# Substitutions in a minibinder against a DUF4403 family protein

The target is a DUF4403 family protein from Actinomycetes.

Target sequence: MQTPPPEVSYAAWGRAFFREAVSVERVLAAVNVLSGQPVDLGPLGVGPGRVARVTAQGAIGEAWGHRVGDDPVAFAVRLPVAVTFTLDLGVDKQVFAADLEVPLLITGRARADLTITLDIEPPRPHQIVVDLRAQGLRASLTKHAARVQGELQRFVARYVAREVEKDYVLRVRTIDVSAAIDRALVTLAPQRPV

Starting binder sequence: QKESSSSSLFFFFFGDDDDDDHHHGRRRRRRRKRKMFRFWISILELFLEIVKESGGDHSDNVIKIIEKLLKEFEEEELEEEEEQ

Computed backbone of the complex, before any changes:
């Protein structure tokens, strides 16, 4: 009545399995562990005397992206970052806001121990899109604005490059296929040996 | 559930405190301080130019305050470079 799907080679099956196992949803979930809880530090960089307060706050938003390759399996991911800098001089206050988009190229690798690892190419500073905004920021100030943008790009690139190598990220960058199969078998038919 | 809008931006500005290398601990802290000063100098220079373009009598007092802050931040940056 029903015929089974056609048989394929182990190589063809492995490529299909890998493509399905390394989904965009799983890659985005792994990237989103980069979001940590900010430490509320209050005033940062208080200048000499007590006439100025300098603070910085920021947040990483949810990543988004899509598959860009099948051999190797690869994804283009965007990590949004919003940052606010406040200079409070008492009699005057200036706020700078920056929205950054950090591009990540992520490649799935099959390893000999039957694990899958996600290789994350760290961003280069110039690849980070920055939108800097402030009251009174005009086209005549493009040179000074570019200096601030360049510093932001360098800091964020270094931060991301270091963060992706930390243990909490390395753990989500590795998929143990054997362990996943064991878990699935316990769930589906733990009491029916054949 | 997961409200993953937050980040550890403290390390963005002050660097990572997870370094276990005692041999390089002071040099990494100094390097992080210099990067922090350079970043805030760039911010203060932008703010100074914004105020200069706006004009007005109150601008002169704000300009003097910003120029004093810039001088003090630049002096602190130089002191960090000279310390060994």

All structures and effects described here come from computational prediction, not measurement, and real binding may differ.

## Phe39→Arg and Glu49→Arg

With Phe39→Arg and Glu49→Arg, the variant ranks far worse than the starting design, which remains the baseline. Both positions lie on the binder's helix 2. Phe39 originally rests against the target's Phe85, Glu151 and Leu152, while Glu49 lies against the target's Leu141 and His144. The variant has no reliable placement, so its contacts cannot be read. Putting a charge in the largely nonpolar site of Phe39 is a plausible cause, although the substitutions are not separated.

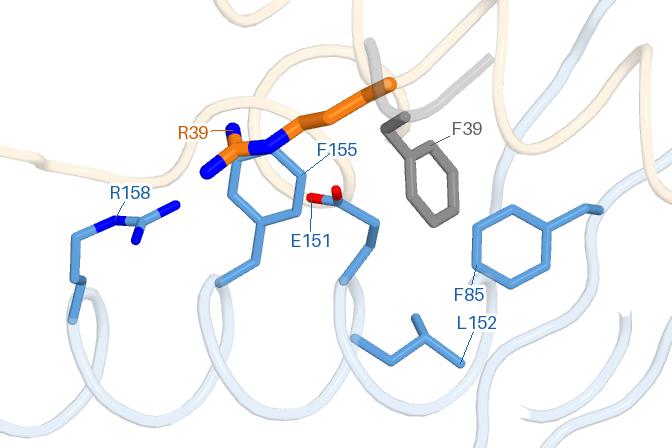
Phe39→Arg near the target's Phe85, Glu151 and Leu152, with the variant laid onto the earlier pose, the old side chain gray, the new one orange and target residues blue. Here and below, any dashes link polar atoms that lie close in one sampled model; the text goes by what most predictions agree on, which may be fewer bonds.

## Phe13→Gln and Phe39→Trp

The predicted effect of Phe13→Gln and Phe39→Trp is negative, and the baseline stays. Phe13, on the binder's helix 1, only grazes the target's Phe85, and glutamine makes this position polar. Tryptophan keeps position 39 aromatic but needs more room among the target's Phe85, Glu151 and Leu152. Either change might disturb the fit, but the predicted arrangement is too uncertain to tell.

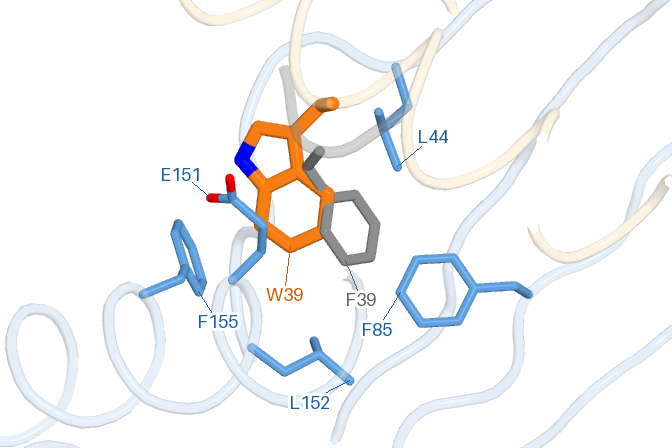
Phe39→Trp beside the target's Phe85, Glu151, Leu152 and Phe155.

## Ile50→Met and Asp60→Pro

Combining Ile50→Met with Asp60→Pro gives a variant that ranks better and becomes the baseline. On helix 2, Ile50 touches the target's Phe96, Gly136 and Leu141, whereas the longer, more flexible methionine reaches the target's Ala134, and the binder shifts position.

Residue 60 makes no consistent target contact in either form. It sits near the start of helix 3, where proline is often accommodated and can restrict the backbone. The gain could come from either substitution, and the contacts alone do not explain it.

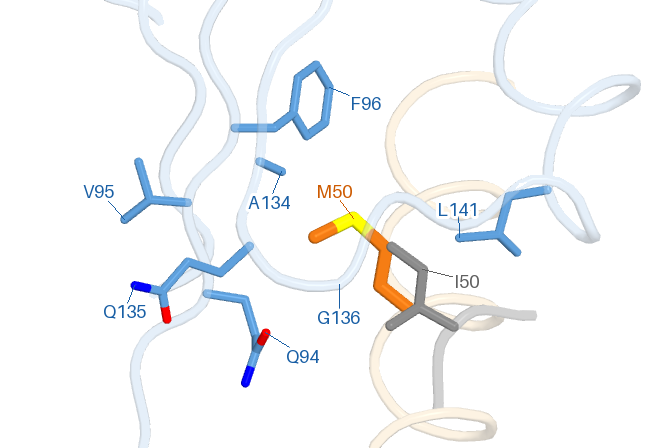
Ile50→Met with the target's Phe96, Ala134, Gly136 and Leu141.

## Ile66→Val and Leu69→Met

Ile66→Val and Leu69→Met, both on helix 3, leave the ranking about the same, so neither is kept. Ile66 contacts the target's Leu87, while the shorter valine only brushes the target's Leu89. Met69 preserves leucine's contact with the target's Ala52 and adds Leu89. Along helix 2, some contacts form while the binder's Phe47 loses others. These exchanges among nonpolar groups may roughly cancel.

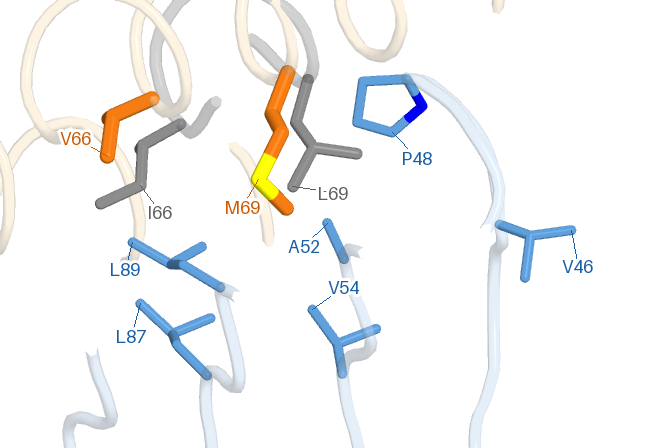
Leu69→Met and Ile66→Val near the target's Ala52, Leu87 and Leu89.

## Phe39→Ser and Ile43→Phe

Phe39→Ser with Ile43→Phe has a strongly negative predicted effect, and the baseline is unchanged. These residues sit one turn apart on helix 2. Both contact the target's Phe85, and Ile43 also meets the target's Phe96 and Val148. No trustworthy complex emerges for the variant. Serine may leave nonpolar surface uncovered, while a rigid ring at 43 may crowd its site. Moving an aromatic ring one turn along a helix need not preserve its role.

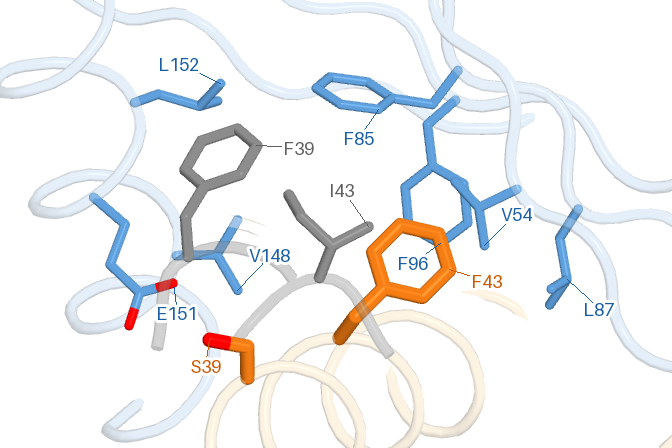
Ile43→Phe and Phe39→Ser among the target's Phe85, Phe96, Val148 and Leu152.

## Leu9→Ala, Phe13→Met and Leu46→Arg

The variant carrying Leu9→Ala, Phe13→Met and Leu46→Arg ranks far worse and is set aside. In the baseline, Leu9 and Phe13 on helix 1 both touch the target's Phe155, with Leu9 also reaching Tyr159. Leu46 on helix 2 nestles among the target's Phe96, Leu141, His144 and Val148.

The variant's position on the target is unresolved. Burying arginine without an acidic partner is usually costly, which makes position 46 a likely contributor, though the helix 1 changes may matter too.

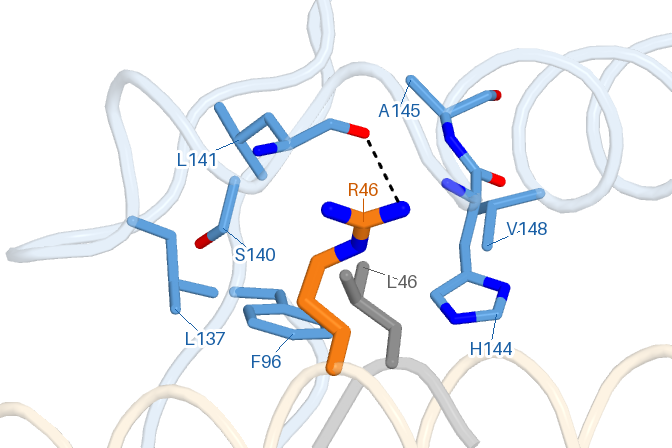
Leu46→Arg surrounded by the target's Phe96, Leu141, His144 and Val148.

## Arg38→Leu and Glu49→Gln

For Arg38→Leu and Glu49→Gln, the predicted effect is negative, so the baseline holds. Arg38 on helix 2 forms a salt bridge with the target's Glu151. Leucine cannot do so and only skims the target's Arg147 and Glu151. Gln49 keeps glutamate's contacts with the target's Leu141 and His144. The binder also shifts, and its Val62 leaves the target's Asp92. Losing the salt bridge is the more evident explanation, but remains an inference.

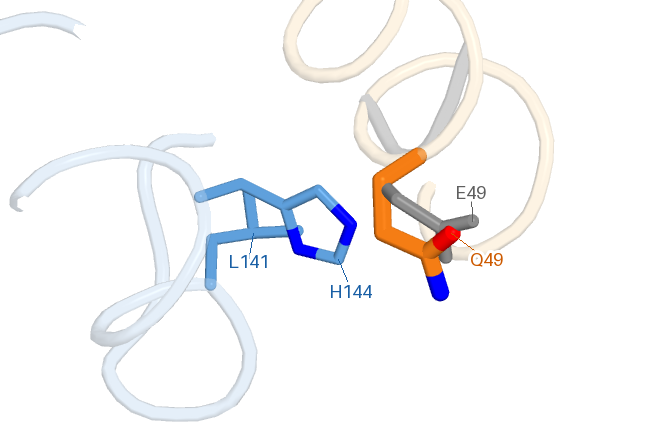
Glu49→Gln next to the target's Leu141 and His144.

## Phe13→Asp, Arg38→His and Phe39→Trp

Together, Phe13→Asp, Arg38→His and Phe39→Trp rank far worse than the baseline, and none is retained. In the shifted complex, residue 13 trades its contact with the target's Phe155 for a marginal one with Arg162. His38, shorter than arginine and usually neutral, hardly reaches the target's Glu151, and the salt bridge disappears.

Trp39 keeps all of phenylalanine's partners and adds the target's Phe155. Tryptophan can therefore occupy this site, but touching more of the target at one position does not guarantee a better design.

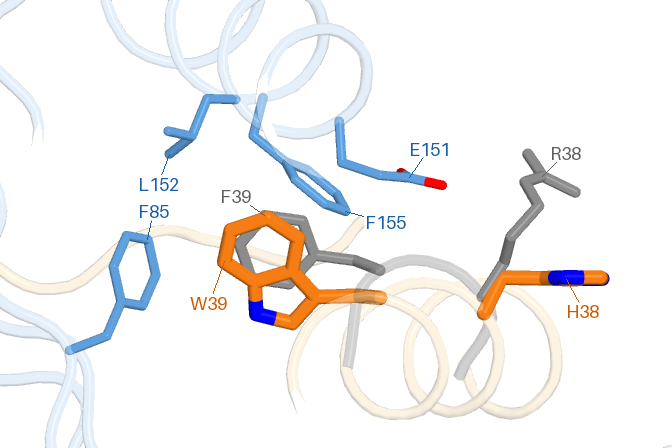
Phe39→Trp and Arg38→His with the target's Phe85, Glu151, Leu152 and Phe155.

## Lys35→Leu and Phe47→Tyr

Lys35→Leu and Phe47→Tyr have a positive predicted effect and are carried into a new baseline. Both are on helix 2. Lys35 holds a positive charge close to the target's Arg158; leucine removes that charge and lies against the target's Phe155.

Tyr47 retains the ring's contacts with the target's Leu87, Gln94 and Phe96, exchanges Phe85, Thr86 and Val95 for Leu89, and forms a hydrogen bond to Asp92. As the binder shifts, its Ser42, Leu44 and Leu46 gain contacts, while Trp40, Glu49 and Met50 lose some. Reduced repulsion and the new hydrogen bond could both help, and their shares are unknown.

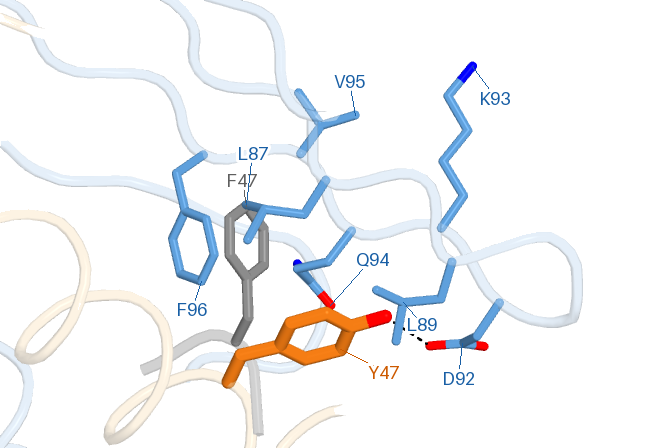
Phe47→Tyr among the target's Leu87, Leu89, Asp92, Gln94 and Phe96.

## Arg28→Glu, Ile43→Val and His58→Asn

With Arg28→Glu, Ile43→Val and His58→Asn, the design ranks better, and all three enter the baseline. Arg28 on helix 2 has no lasting partner on the target, whereas glutamate forms a salt bridge with the target's Arg158. Val43 is smaller than isoleucine yet still meets the target's Phe85, Leu87, Phe96 and Val148. On helix 3, Asn58 gives up histidine's hydrogen bond to the target's Asp92 and only grazes Val91.

Elsewhere, the binder's Trp40 and Met50 gain contacts, while Phe10 and Tyr47 lose some. The salt bridge is an appealing explanation, since this variant and the previous one both ease the charge mismatch near Arg158, but it is not tested alone.

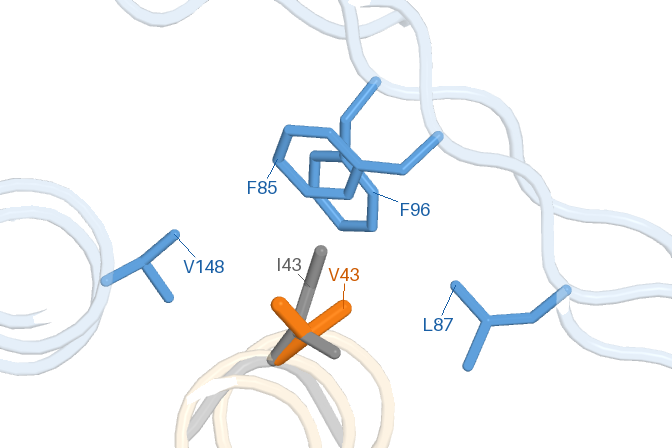
Ile43→Val facing the target's Phe85, Leu87, Phe96 and Val148.

## Leu9→Lys and Asn61→Glu

The predicted effect of Leu9→Lys and Asn61→Glu is neutral, and the baseline stands. Leu9 on helix 1 no longer has a regular target contact, and lysine only brushes the target's Tyr159. On helix 3, Glu61 sits more firmly against the target's Val91 than asparagine does. The binder's Phe73 gains a contact, while Leu35 and Met50 lose some. Both substituted positions seem peripheral enough to accept a charge.

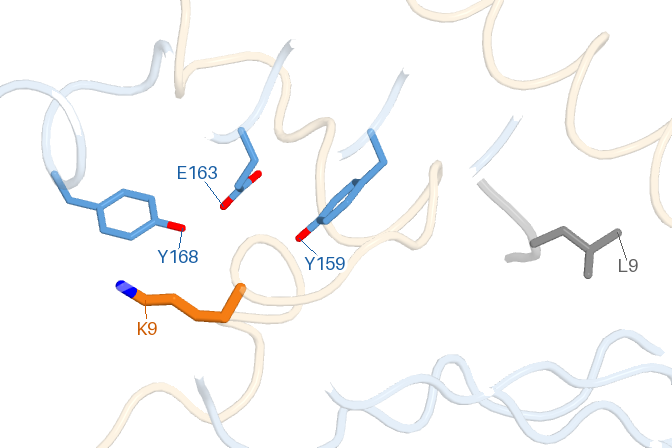
Leu9→Lys near the target's Tyr159, Glu163 and Tyr168, with the old binder laid onto the new pose.

## Phe13→Tyr and Glu49→Arg

Phe13→Tyr paired with Glu49→Arg ranks about level with the baseline and is not adopted. Residue 13 moves from the target's Leu41 and Phe155 to its Leu44. Arg49 keeps glutamate's contact with the target's His144 and adds Leu141, while the binder's Glu72 loses a hydrogen bond to the backbone of the target's Gly47.

Arginine is tolerated at 49 here, which points toward Phe39→Arg as the main problem in the first variant, although the surrounding sequence has since changed.

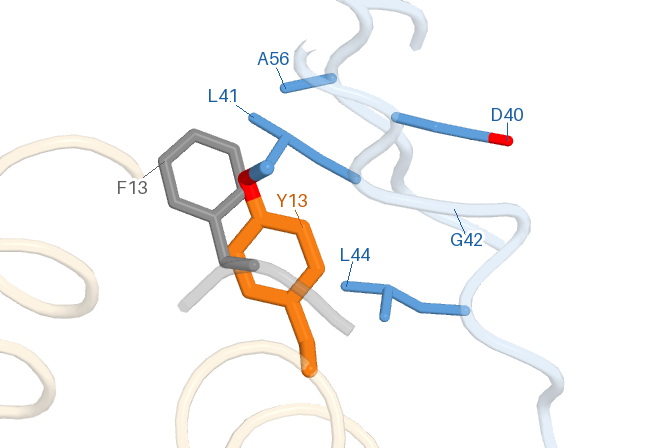
Phe13→Tyr near the target's Leu41 and Leu44, with the old binder laid onto the new pose.

## Gln1→Asp and Leu69→Ile

Gln1→Asp and Leu69→Ile make no appreciable difference to the ranking, so the baseline is kept. The binder's first residue has no stable target contact either way. Ile69 still touches the target's Val46 but loses leucine's contact with Ala52. Together with the earlier methionine, this suggests that position 69 accepts several nonpolar shapes.

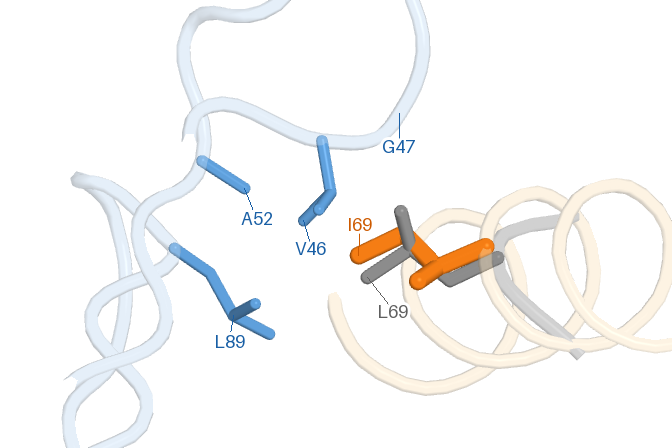
Leu69→Ile beside the target's Val46, Gly47, Ala52 and Leu89.

## Phe12→Tyr and Asp19→Gln

The ranking is essentially unchanged by Phe12→Tyr and Asp19→Gln, and neither is carried forward. Neither ring at position 12 of helix 1 engages the target consistently. Asp19, in a binder loop, has a faint contact with the target's Arg162 that glutamine lacks. The binder's Phe13 also leaves the target's Leu41, and Glu72 loses its hydrogen bond to the target's Gly47, suggesting that these interactions contribute little.

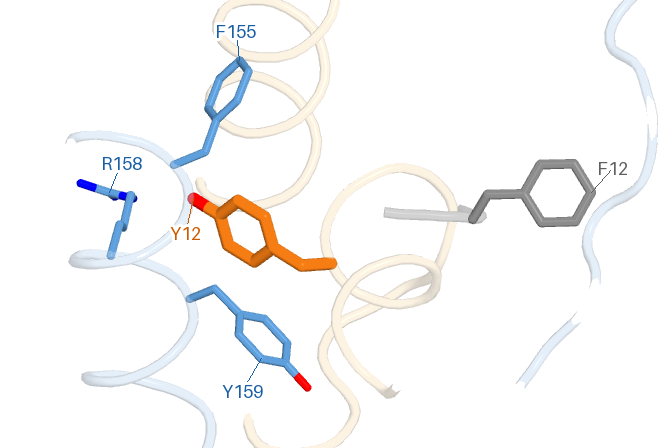
Phe12→Tyr with the target's Phe155, Arg158 and Tyr159, the old binder laid onto the new pose.

## Gln1→Asp, Lys2→Pro and Glu49→Phe

Gln1→Asp, Lys2→Pro and Glu49→Phe have a neutral predicted effect, leaving the baseline in place. Residues 1 and 2 form no persistent target contacts before or after. Phe49 lies against the target's His144 just as glutamate does. The binder shifts, with Glu28 reaching the target's Arg162 and Leu35 leaving its Arg154. The ring at 49 finds no additional partner, which may be why it brings no evident gain.

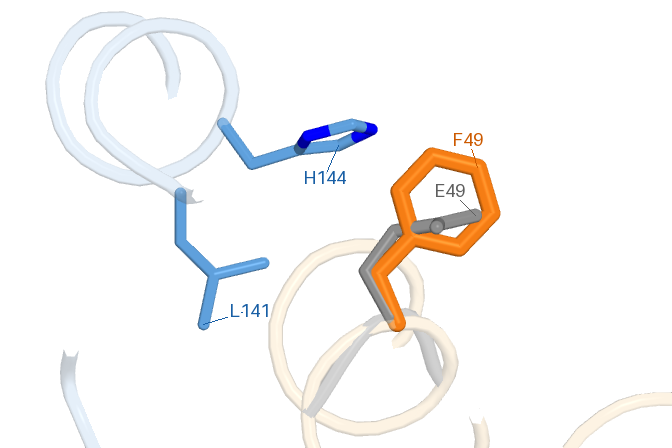
Glu49→Phe alongside the target's Leu141 and His144.

## The resulting design

The best design carries Arg28→Glu, Lys35→Leu, Ile43→Val, Phe47→Tyr, Ile50→Met, His58→Asn and Asp60→Pro. It ranks far better than the starting design, and its interface is predicted with confidence.

Final binder sequence: QKESSSSSLFFFFFGDDDDDDHHHGRRERRRRKRLMFRFWISVLELYLEMVKESGGDNSPNVIKIIEKLLKEFEEEELEEEEEQ

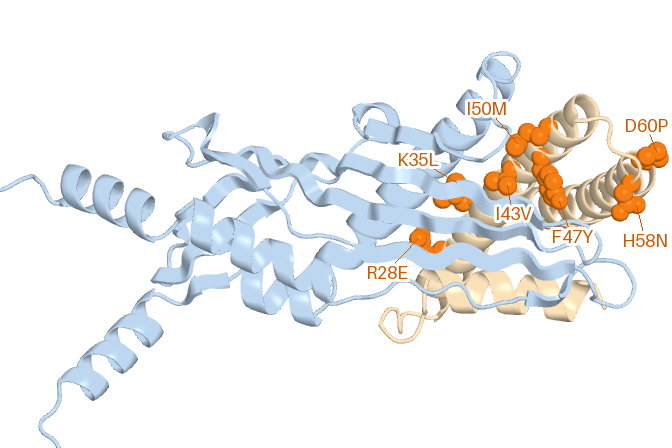
The whole final complex, with the target pale blue, the binder pale orange and side chains that differ from the start shown as orange spheres.

## What this target wants from a binder

The predictions favor a nonpolar face on helix 2, with the binder's Phe39, Trp40, Val43, Leu46 and Met50 covering the target's surface around Phe85, Leu87, Phe96, Leu141 and Val148. Helix 3 adds nonpolar contacts through Ile65, Ile66, Leu69 and Phe73. Because substitutions always come in groups, each preference is an inference.

Around this core, the favored binder has arginine at 38 for the target's Glu151, tyrosine at 47 for its Asp92, an acid at 28 for its Arg158, and leucine at 35 against its Phe155. Positions 1, 2, 12 and 49 appear permissive.

The predictions argue against replacing Phe39, placing a large ring at 43, burying a charge at 46 or losing the salt bridge at 38. They also lean away from positive charge near the target's Arg158 and Arg162, where the binder's Arg31 and Arg32 remain as untested places for improvement.